The target is a NeuD/PglB/VioB family sugar acetyltransferase from Bacillota, possibly a single domain of it: MKDLIIVGAGGFGRELLSYALDIERGGMVEWKVKGFINDILGALDNYEINYPILGPINGHIVQENAVYICAIGDSKARLSIGRELQLKGAKFINLIHSSVTIRERIEMGVGNIFCPYSGVNPDVKFGDFVLVNGGSWFGHDCIIEDGVTVSSNCDITGNCILEEGVFLGTRSVIIPKRKIGKYAKISAGAVVFTHVKPERTMIGNPAKILK

The starting binder is a nanobody (VHH): QVQLQESGGGLVQAGGSLRLSCAASERISRLQTVGWFRQGPGKEREFAAAINILAGKIYYADSVKGRFTISRDNDKNTVYLQMNSLKPDDTAVYYCAATRYYSKSRNIDESDMDYWGQGTQVTVSS

Backbone model:
Amino acid sequence: MKDLIIVGAGGFGRELLSYALDIERGGMVEWKVKGFINDILGALDNYEINYPILGPINGHIVQENAVYICAIGDSKARLSIGRELQLKGAKFINLIHSSVTIRERIEMGVGNIFCPYSGVNPDVKFGDFVLVNGGSWFGHDCIIEDGVTVSSNCDITGNCILEEGVFLGTRSVIIPKRKIGKYAKISAGAVVFTHVKPERTMIGNPAKILK
Amino acid sequence: QVQLQESGGGLVQAGGSLRLSCAASERISRLQTVGWFRQGPGKEREFAAAINILAGKIYYADSVKGRFTISRDNDKNTVYLQMNSLKPDDTAVYYCAATRYYSKSRNIDESDMDYWGQGTQVTVSS
């Protein structure tokens, strides 16, 4: 039985605690929640949470009997913090809420988060440190690279490629066979009909370059 | 086609321990569930233990819960079954099995498995 340490104790850290406890109550897993690491040590003081902040992220000494999940919303920060901890020997899990639908032949790395009622159709590949918020769905044959953030209720249709660090705002839609370039941002509610170059911000329906 | 190779079987006295290994011919991260089934003399093959590789969820048959521990090493493409407090009733051929399909069922069934190893004999003497 491994100790699960949640990296980050902000609002999303508290959400992940809730999901992790659902998973524990739903059956036996490799781990049990131990607590958080967070650079703001008082971050939980105003909440009735029976799990401690064990220490800061900065300078954390990786524990031998621990596994980790990174609850940092920002793509660059999540990927950076996750990779730094991995270099120190931290082992990351995938945290997949019990309500998530996963179809056949899915591949994924580590550190990925799937929030409630999201879903994955067949033959999708995920990298590391991908964050999928609630209600979002992937069509068949998608490729989702490291550090991608998908906000709630997004529709990613078949054969899409979301490159490293892409951010999809809530209720955004990507039509089939589109590539979204590294660190591009798709604003909330946008409907994307085109390929998107790296680092662009897209807005609207049909989505156009904002900047 | 995934190939599964078991090892670690043998003869052990009651109360003893054995560790079984299942080596996969591809990365186990490409499988969703890997587990162990066993067939005792004159019995039907039955579920023993499984792990979902993606989510880390673990399943045990009631007959082995608390005595057997399933684990994995993704770097070695290997799943392990640590068997402690062995009883003569644990005497069986132990089969590694795997599937690429996710099941939300509380029970792991033989029909859910797509790939099977050749089996390894475990014999527990009185």

The site consists mostly of target loops, including M28–E30, I96 and I102–M108, which mix nonpolar and charged side chains. Initially, the nanobody's CDR2 lies against target M28–E30, I96, I106 and M108, while CDR3 meets target I102–R105. Numbering is sequential along each chain and follows no antibody scheme. All structures and changes in binding are computational predictions, not measurements.

## Variant 1

I58Y scores far below the starting design. In CDR2, I58 packs against target M28, V29 and E30 and shares a backbone hydrogen bond with M28. With tyrosine, no reliable binding pose emerges, suggesting that its rigid ring fits poorly here.

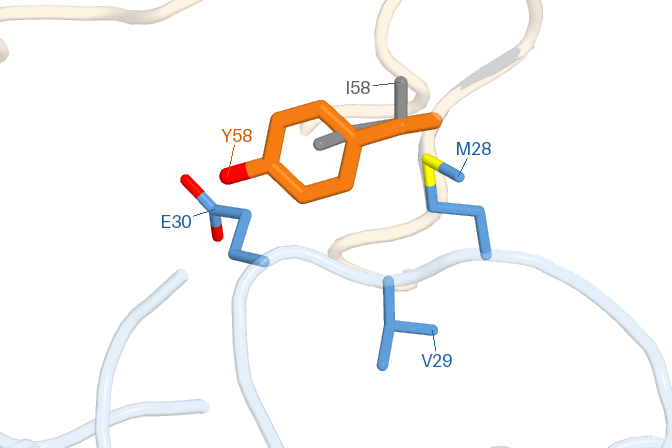
I58Y overlaid on the earlier pose near target M28, V29 and E30, with the old side chain gray, the new orange and the target blue. The close-ups each come from a single predicted structure, whose polar contacts are dashed; some don't hold up in repeat predictions, and the text doesn't count them.

## Variant 2

S29G+K57I+Y101R scores far above the starting design and is carried forward. Position 29 (CDR1) and position 57 (CDR2) only graze the target before and after, and R101 (CDR3) packs against target E104 as tyrosine did. Elsewhere, binder R106 gains a hydrogen bond to the target G26 backbone, and I58 loses its packing on V29. Arginine may complement the charge of E104, but no salt bridge appears, and no substitution can be credited alone.

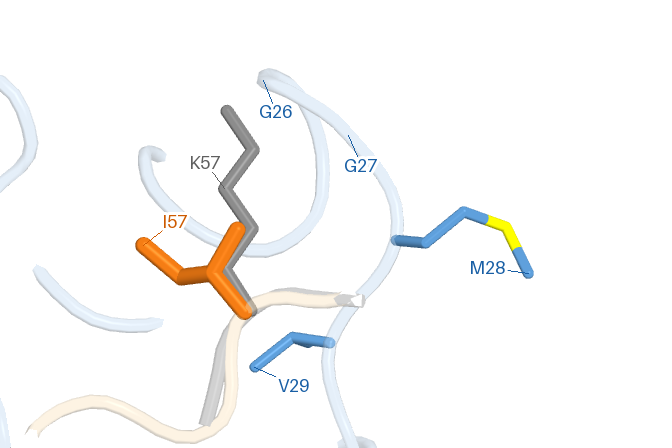
K57I beside target G26, G27, M28 and V29.

## Variant 3

R30K+G56A falls far below the best design so far. In CDR1, K30 preserves arginine's packing and salt bridge with target E107. In CDR2, A56 keeps the backbone hydrogen bond with target E30 and adds packing there. However, binder L54 loses its backbone hydrogen bond to target N94, and binder D75 its salt bridge with K91. The added methyl group may nudge CDR2 out of position.

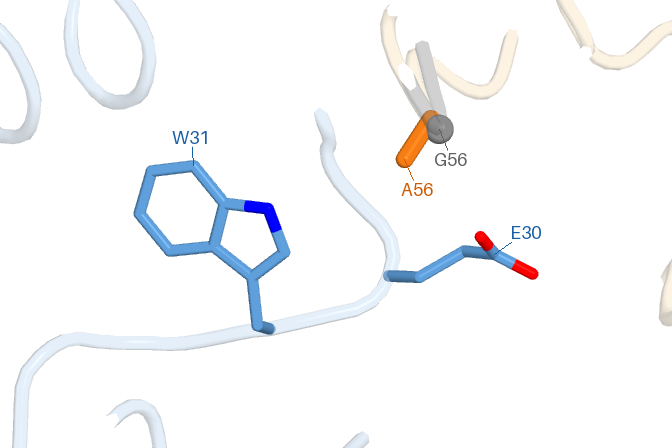
G56A beside target E30 and W31.

## Variant 4

L54F+R101L+Y102W scores below the best design so far. F54 (CDR2) extends its packing from target M108 to I106 and E107, and W102 (CDR3) reaches target I96 as well as I102. L101 still touches target E104 but has no charge. Binder Q32 and R106 lose hydrogen bonds to the backbones of target R103 and G26, losses that the extra packing apparently fails to offset.

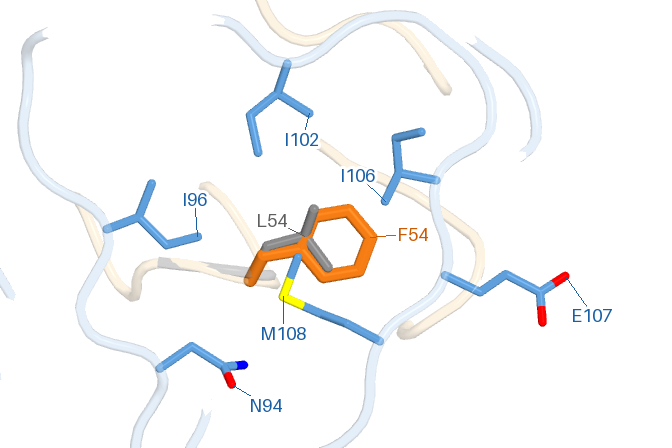
L54F among target N94, I96, I102 and I106–M108.

## Variant 5

L54N also comes in below the best design so far. Asparagine still contacts target M108, but the backbone hydrogen bond to N94 disappears, as does the bond from binder Q32 to target R103. A polar amide is probably a poor partner for this largely nonpolar patch.

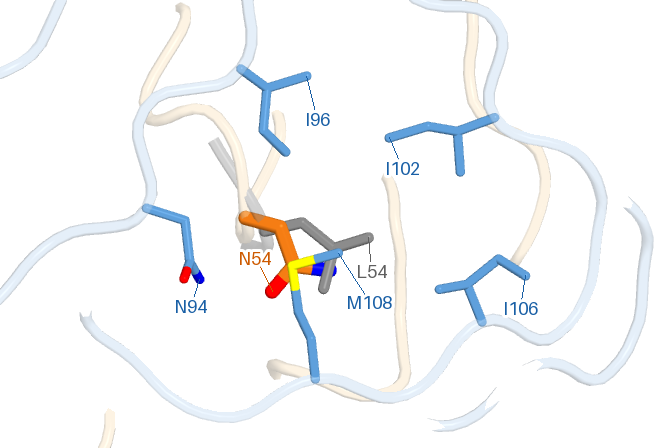
L54N among target N94, I96, I102, I106 and M108.

## Variant 6

With R100P+R101E in CDR3, the design scores below the best so far. R100 packs on target R105 and shares a backbone hydrogen bond with it, whereas proline, which has no backbone NH, merely brushes the target. E101 puts a negative charge beside target E104. Either change could explain the drop, which comes despite binder I58 regaining its packing on V29.

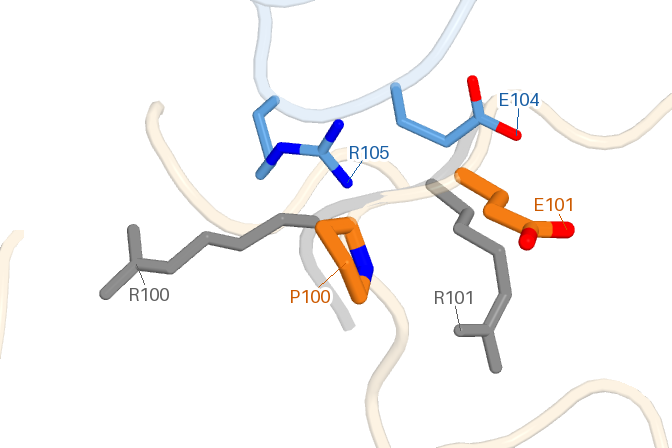
R100P+R101E beside target E104 and R105.

## Variant 7

G56A+Y102P scores below the best design so far. A56 again adds packing on target E30, while position 102 trades target I102 for R103 and E104. Binder L54 and R106 lose their hydrogen bonds to target N94 and G26, and A55 leaves target I96. Both substitutions restrict the backbone, which may disturb the fit of their loops.

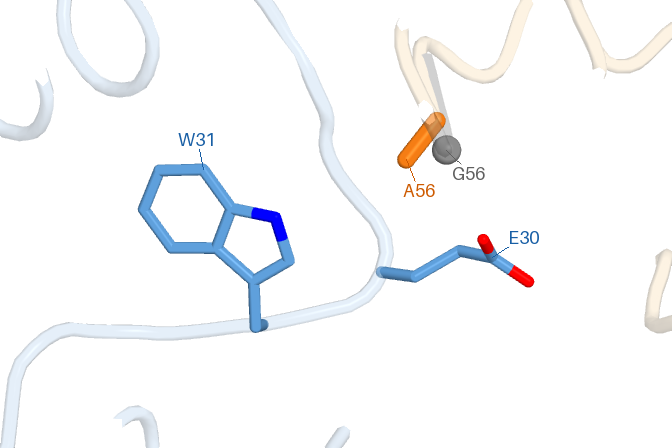
G56A next to target E30 and W31.

## Variant 8

I51L+I58L scores above the best design so far and replaces it. In CDR2, L51 packs on target E30 as isoleucine did. L58 retains the backbone hydrogen bond with target M28 and adds V29 to its packing on M28 and E30, although binder L54 loses its bond to N94. Leucine's different branching may fit this loop more closely, but the two contributions cannot be separated.

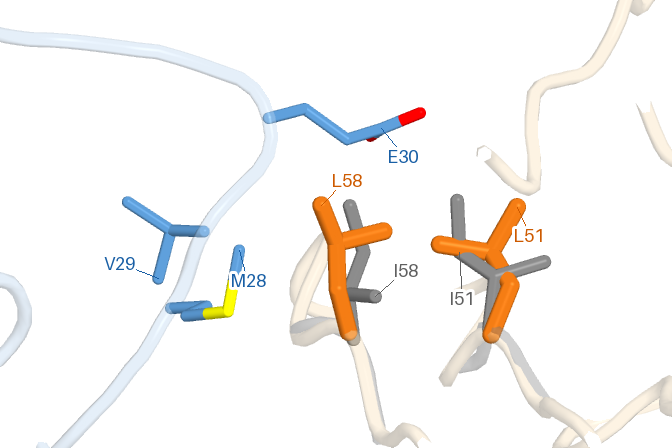
I51L+I58L against target M28, V29 and E30.

## Variant 9

L58S drops far below the best design so far. The model finds no dependable pose once serine replaces the leucine covering target M28–E30. Together with I58Y, this suggests that the position needs a medium-sized aliphatic side chain.

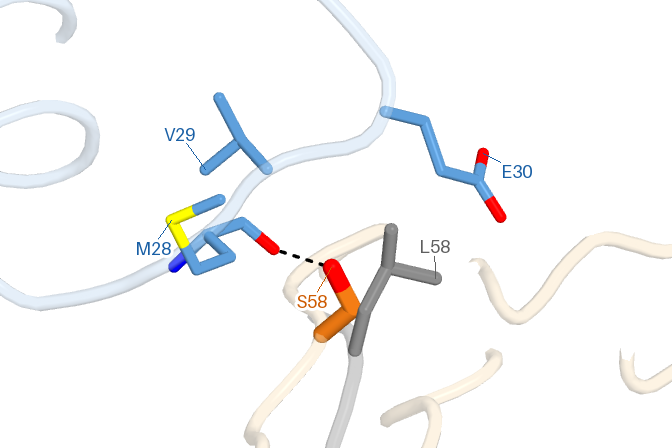
L58S near target M28, V29 and E30.

## Variant 10

G56A+I57D+R106F scores far below the best design so far. Before the change, G56 bonds to the target E30 backbone, while I57 lightly touches target M28 and V29, and R106 (CDR3) grazes G26. The variant's placement is too uncertain to assign contacts. Aspartate near the acidic target E30 could be unfavorable, but any of the substitutions may be responsible.

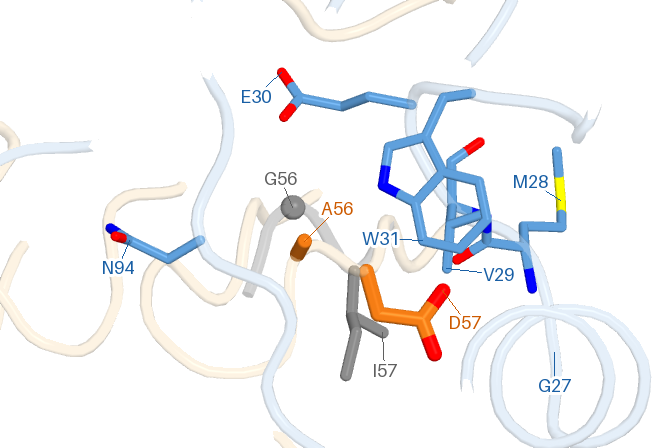
G56A+I57D overlaid on the earlier pose near target G27–W31 and N94.

## Variant 11

R30K scores about level with the best design so far and is not retained. Lysine keeps the packing on target E107 but loses the salt bridge, at little apparent cost. This points to G56A as the likelier problem in variant 3, although the background has since changed.

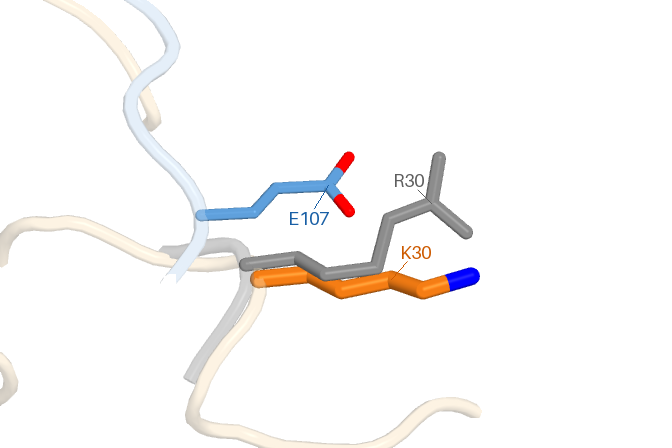
R30K beside target E107.

## Variant 12

R30K+L54F+R106N roughly ties the best design so far, which stays in place. K30 again packs on target E107 without a salt bridge, and N106 gives up a marginal contact with target G26. F54 adds target I106 to its packing on M108 and restores the backbone hydrogen bond to N94. Phenylalanine thus seems tolerated, though offsetting effects are possible.

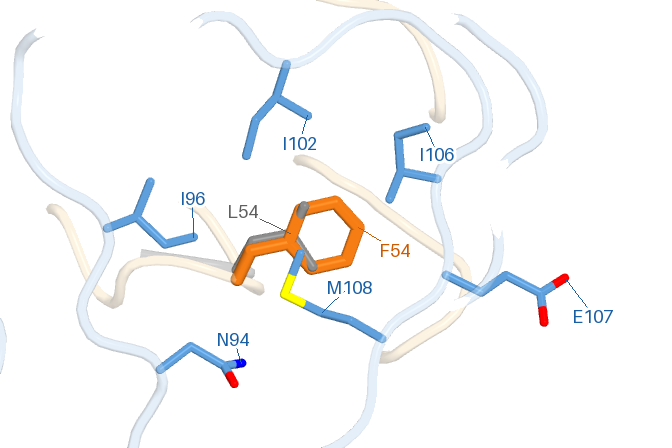
L54F surrounded by target N94, I96, I102 and I106–M108.

## Variant 13

G56A+L58Y+Y102W lands far below the best design so far. A56 loses the backbone hydrogen bond with target E30, and Y58 keeps its bond with M28 but packs only on E30. Binder L51 loses its packing on E30, and framework residues Y60 and R72 lose their M28 packing and E30 salt bridge, respectively. There are gains: W102 reaches target I96, binder I57 and Y59 pack on M28, and L54 bonds to N94. The pattern suggests that CDR2 has shifted into a poorer fit.

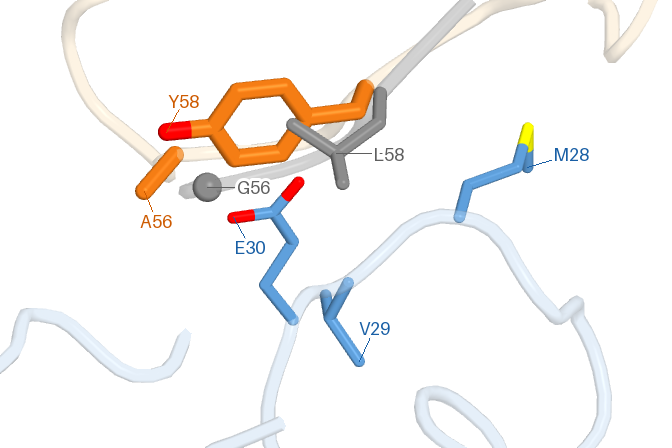
G56A+L58Y near target M28, V29 and E30.

## Variant 14

I28L scores above the best design so far and is kept. Neither side chain makes a persistent target contact from this CDR1 position. Elsewhere, binder Y102 gains packing on target R103, while A55 loses target I96. These contacts do not clearly explain the improvement, which may come from a change in loop shape.

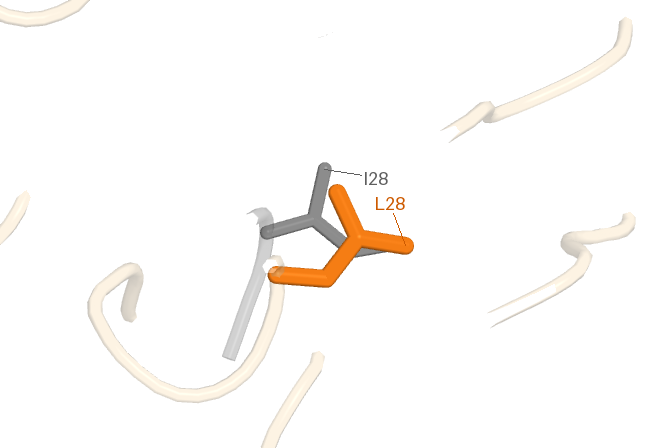
I28L, with no target residue close enough to be drawn.

## Variant 15

R27K+L51D+Y102R scores far below the best design so far, and no credible pose is found. The substitutions affect the salt bridge from R27 (CDR1) to target E107, the packing of L51 on E30, and that of Y102 on target I102–E104. Aspartate could repel E30 and arginine could repel R103, but neither effect is isolated.

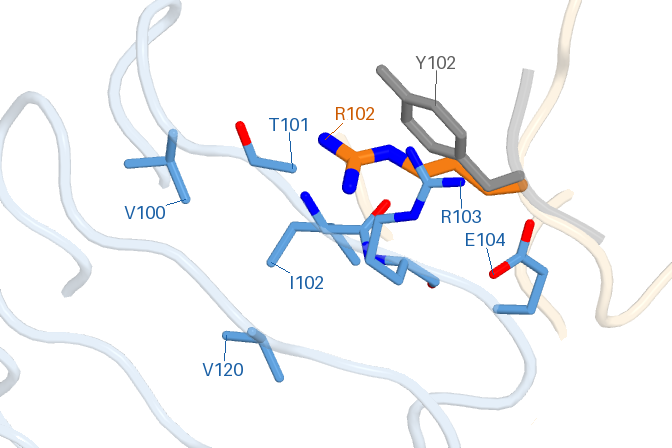
Y102R overlaid on the earlier pose near target V100–E104 and V120.

## Variant 16

L51R+L54H+G56W ends up far below the best design so far and cannot be placed reliably on the target. The original residues pack on target E30 (L51), pack on I106 and M108 (L54), and bond to the E30 backbone (G56). Tryptophan probably crowds the space that glycine leaves, though the two polar replacements may also contribute.

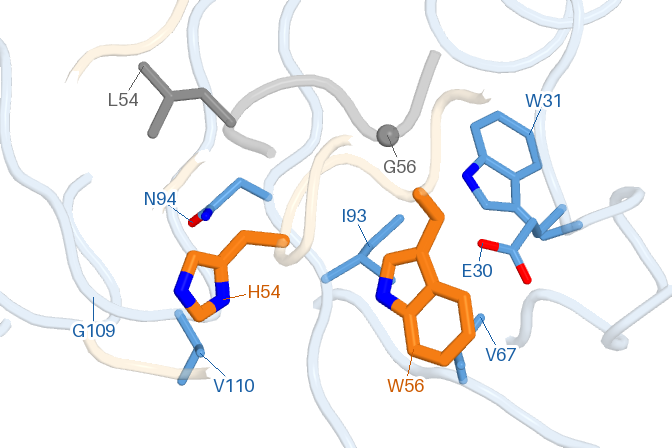
L54H+G56W among target E30, W31, I93, N94, G109 and V110.

## Final design

The best design overall is variant 14, which carries I28L+S29G+I51L+K57I+I58L+Y101R, scores far above the start and has a confidently predicted interface: QVQLQESGGGLVQAGGSLRLSCAASERLGRLQTVGWFRQGPGKEREFAAALNILAGILYYADSVKGRFTISRDNDKNTVYLQMNSLKPDDTAVYYCAATRRYSKSRNIDESDMDYWGQGTQVTVSS

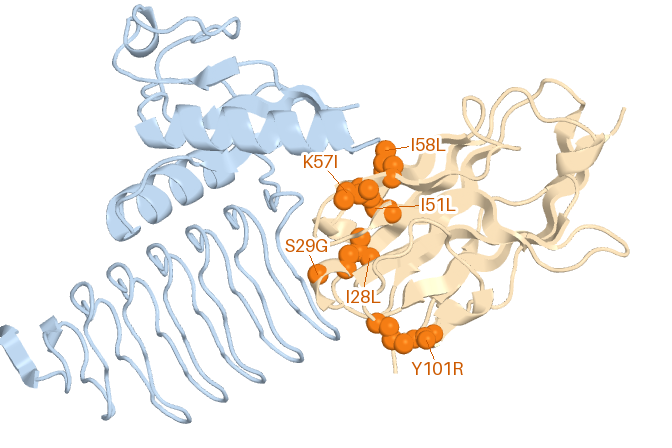
The final complex, with the target pale blue, the binder pale orange and side chains that differ from the start as orange spheres.

The predictions favor a close fit between CDR2 and target M28–E30. Binder G56 and L58 supply backbone hydrogen bonds, L51, L58 and Y60 supply packing, and R72 pairs with E30. Position 58 appears to need leucine or isoleucine, with tyrosine and serine to be avoided. Glycine is the safest choice at 56, since every variant replacing it scores lower, although always with other substitutions present. Position 54 favors a nonpolar side chain against target I106 and M108: leucine suits it, phenylalanine seems acceptable, and asparagine fares worse.

Around this core, binder R27 and R30 pair with target E107, though lysine is tolerated at 30, and D75 pairs with target K91. Binder G29, R100 and R106 hydrogen-bond to the backbones of target M108, R105 and G26, respectively, while Y102 covers target I102–E104. On the weaker evidence of combined substitutions, the predictions favor arginine at 101 and disfavor proline at 100 or 102 and acidic side chains near target E30 or E104.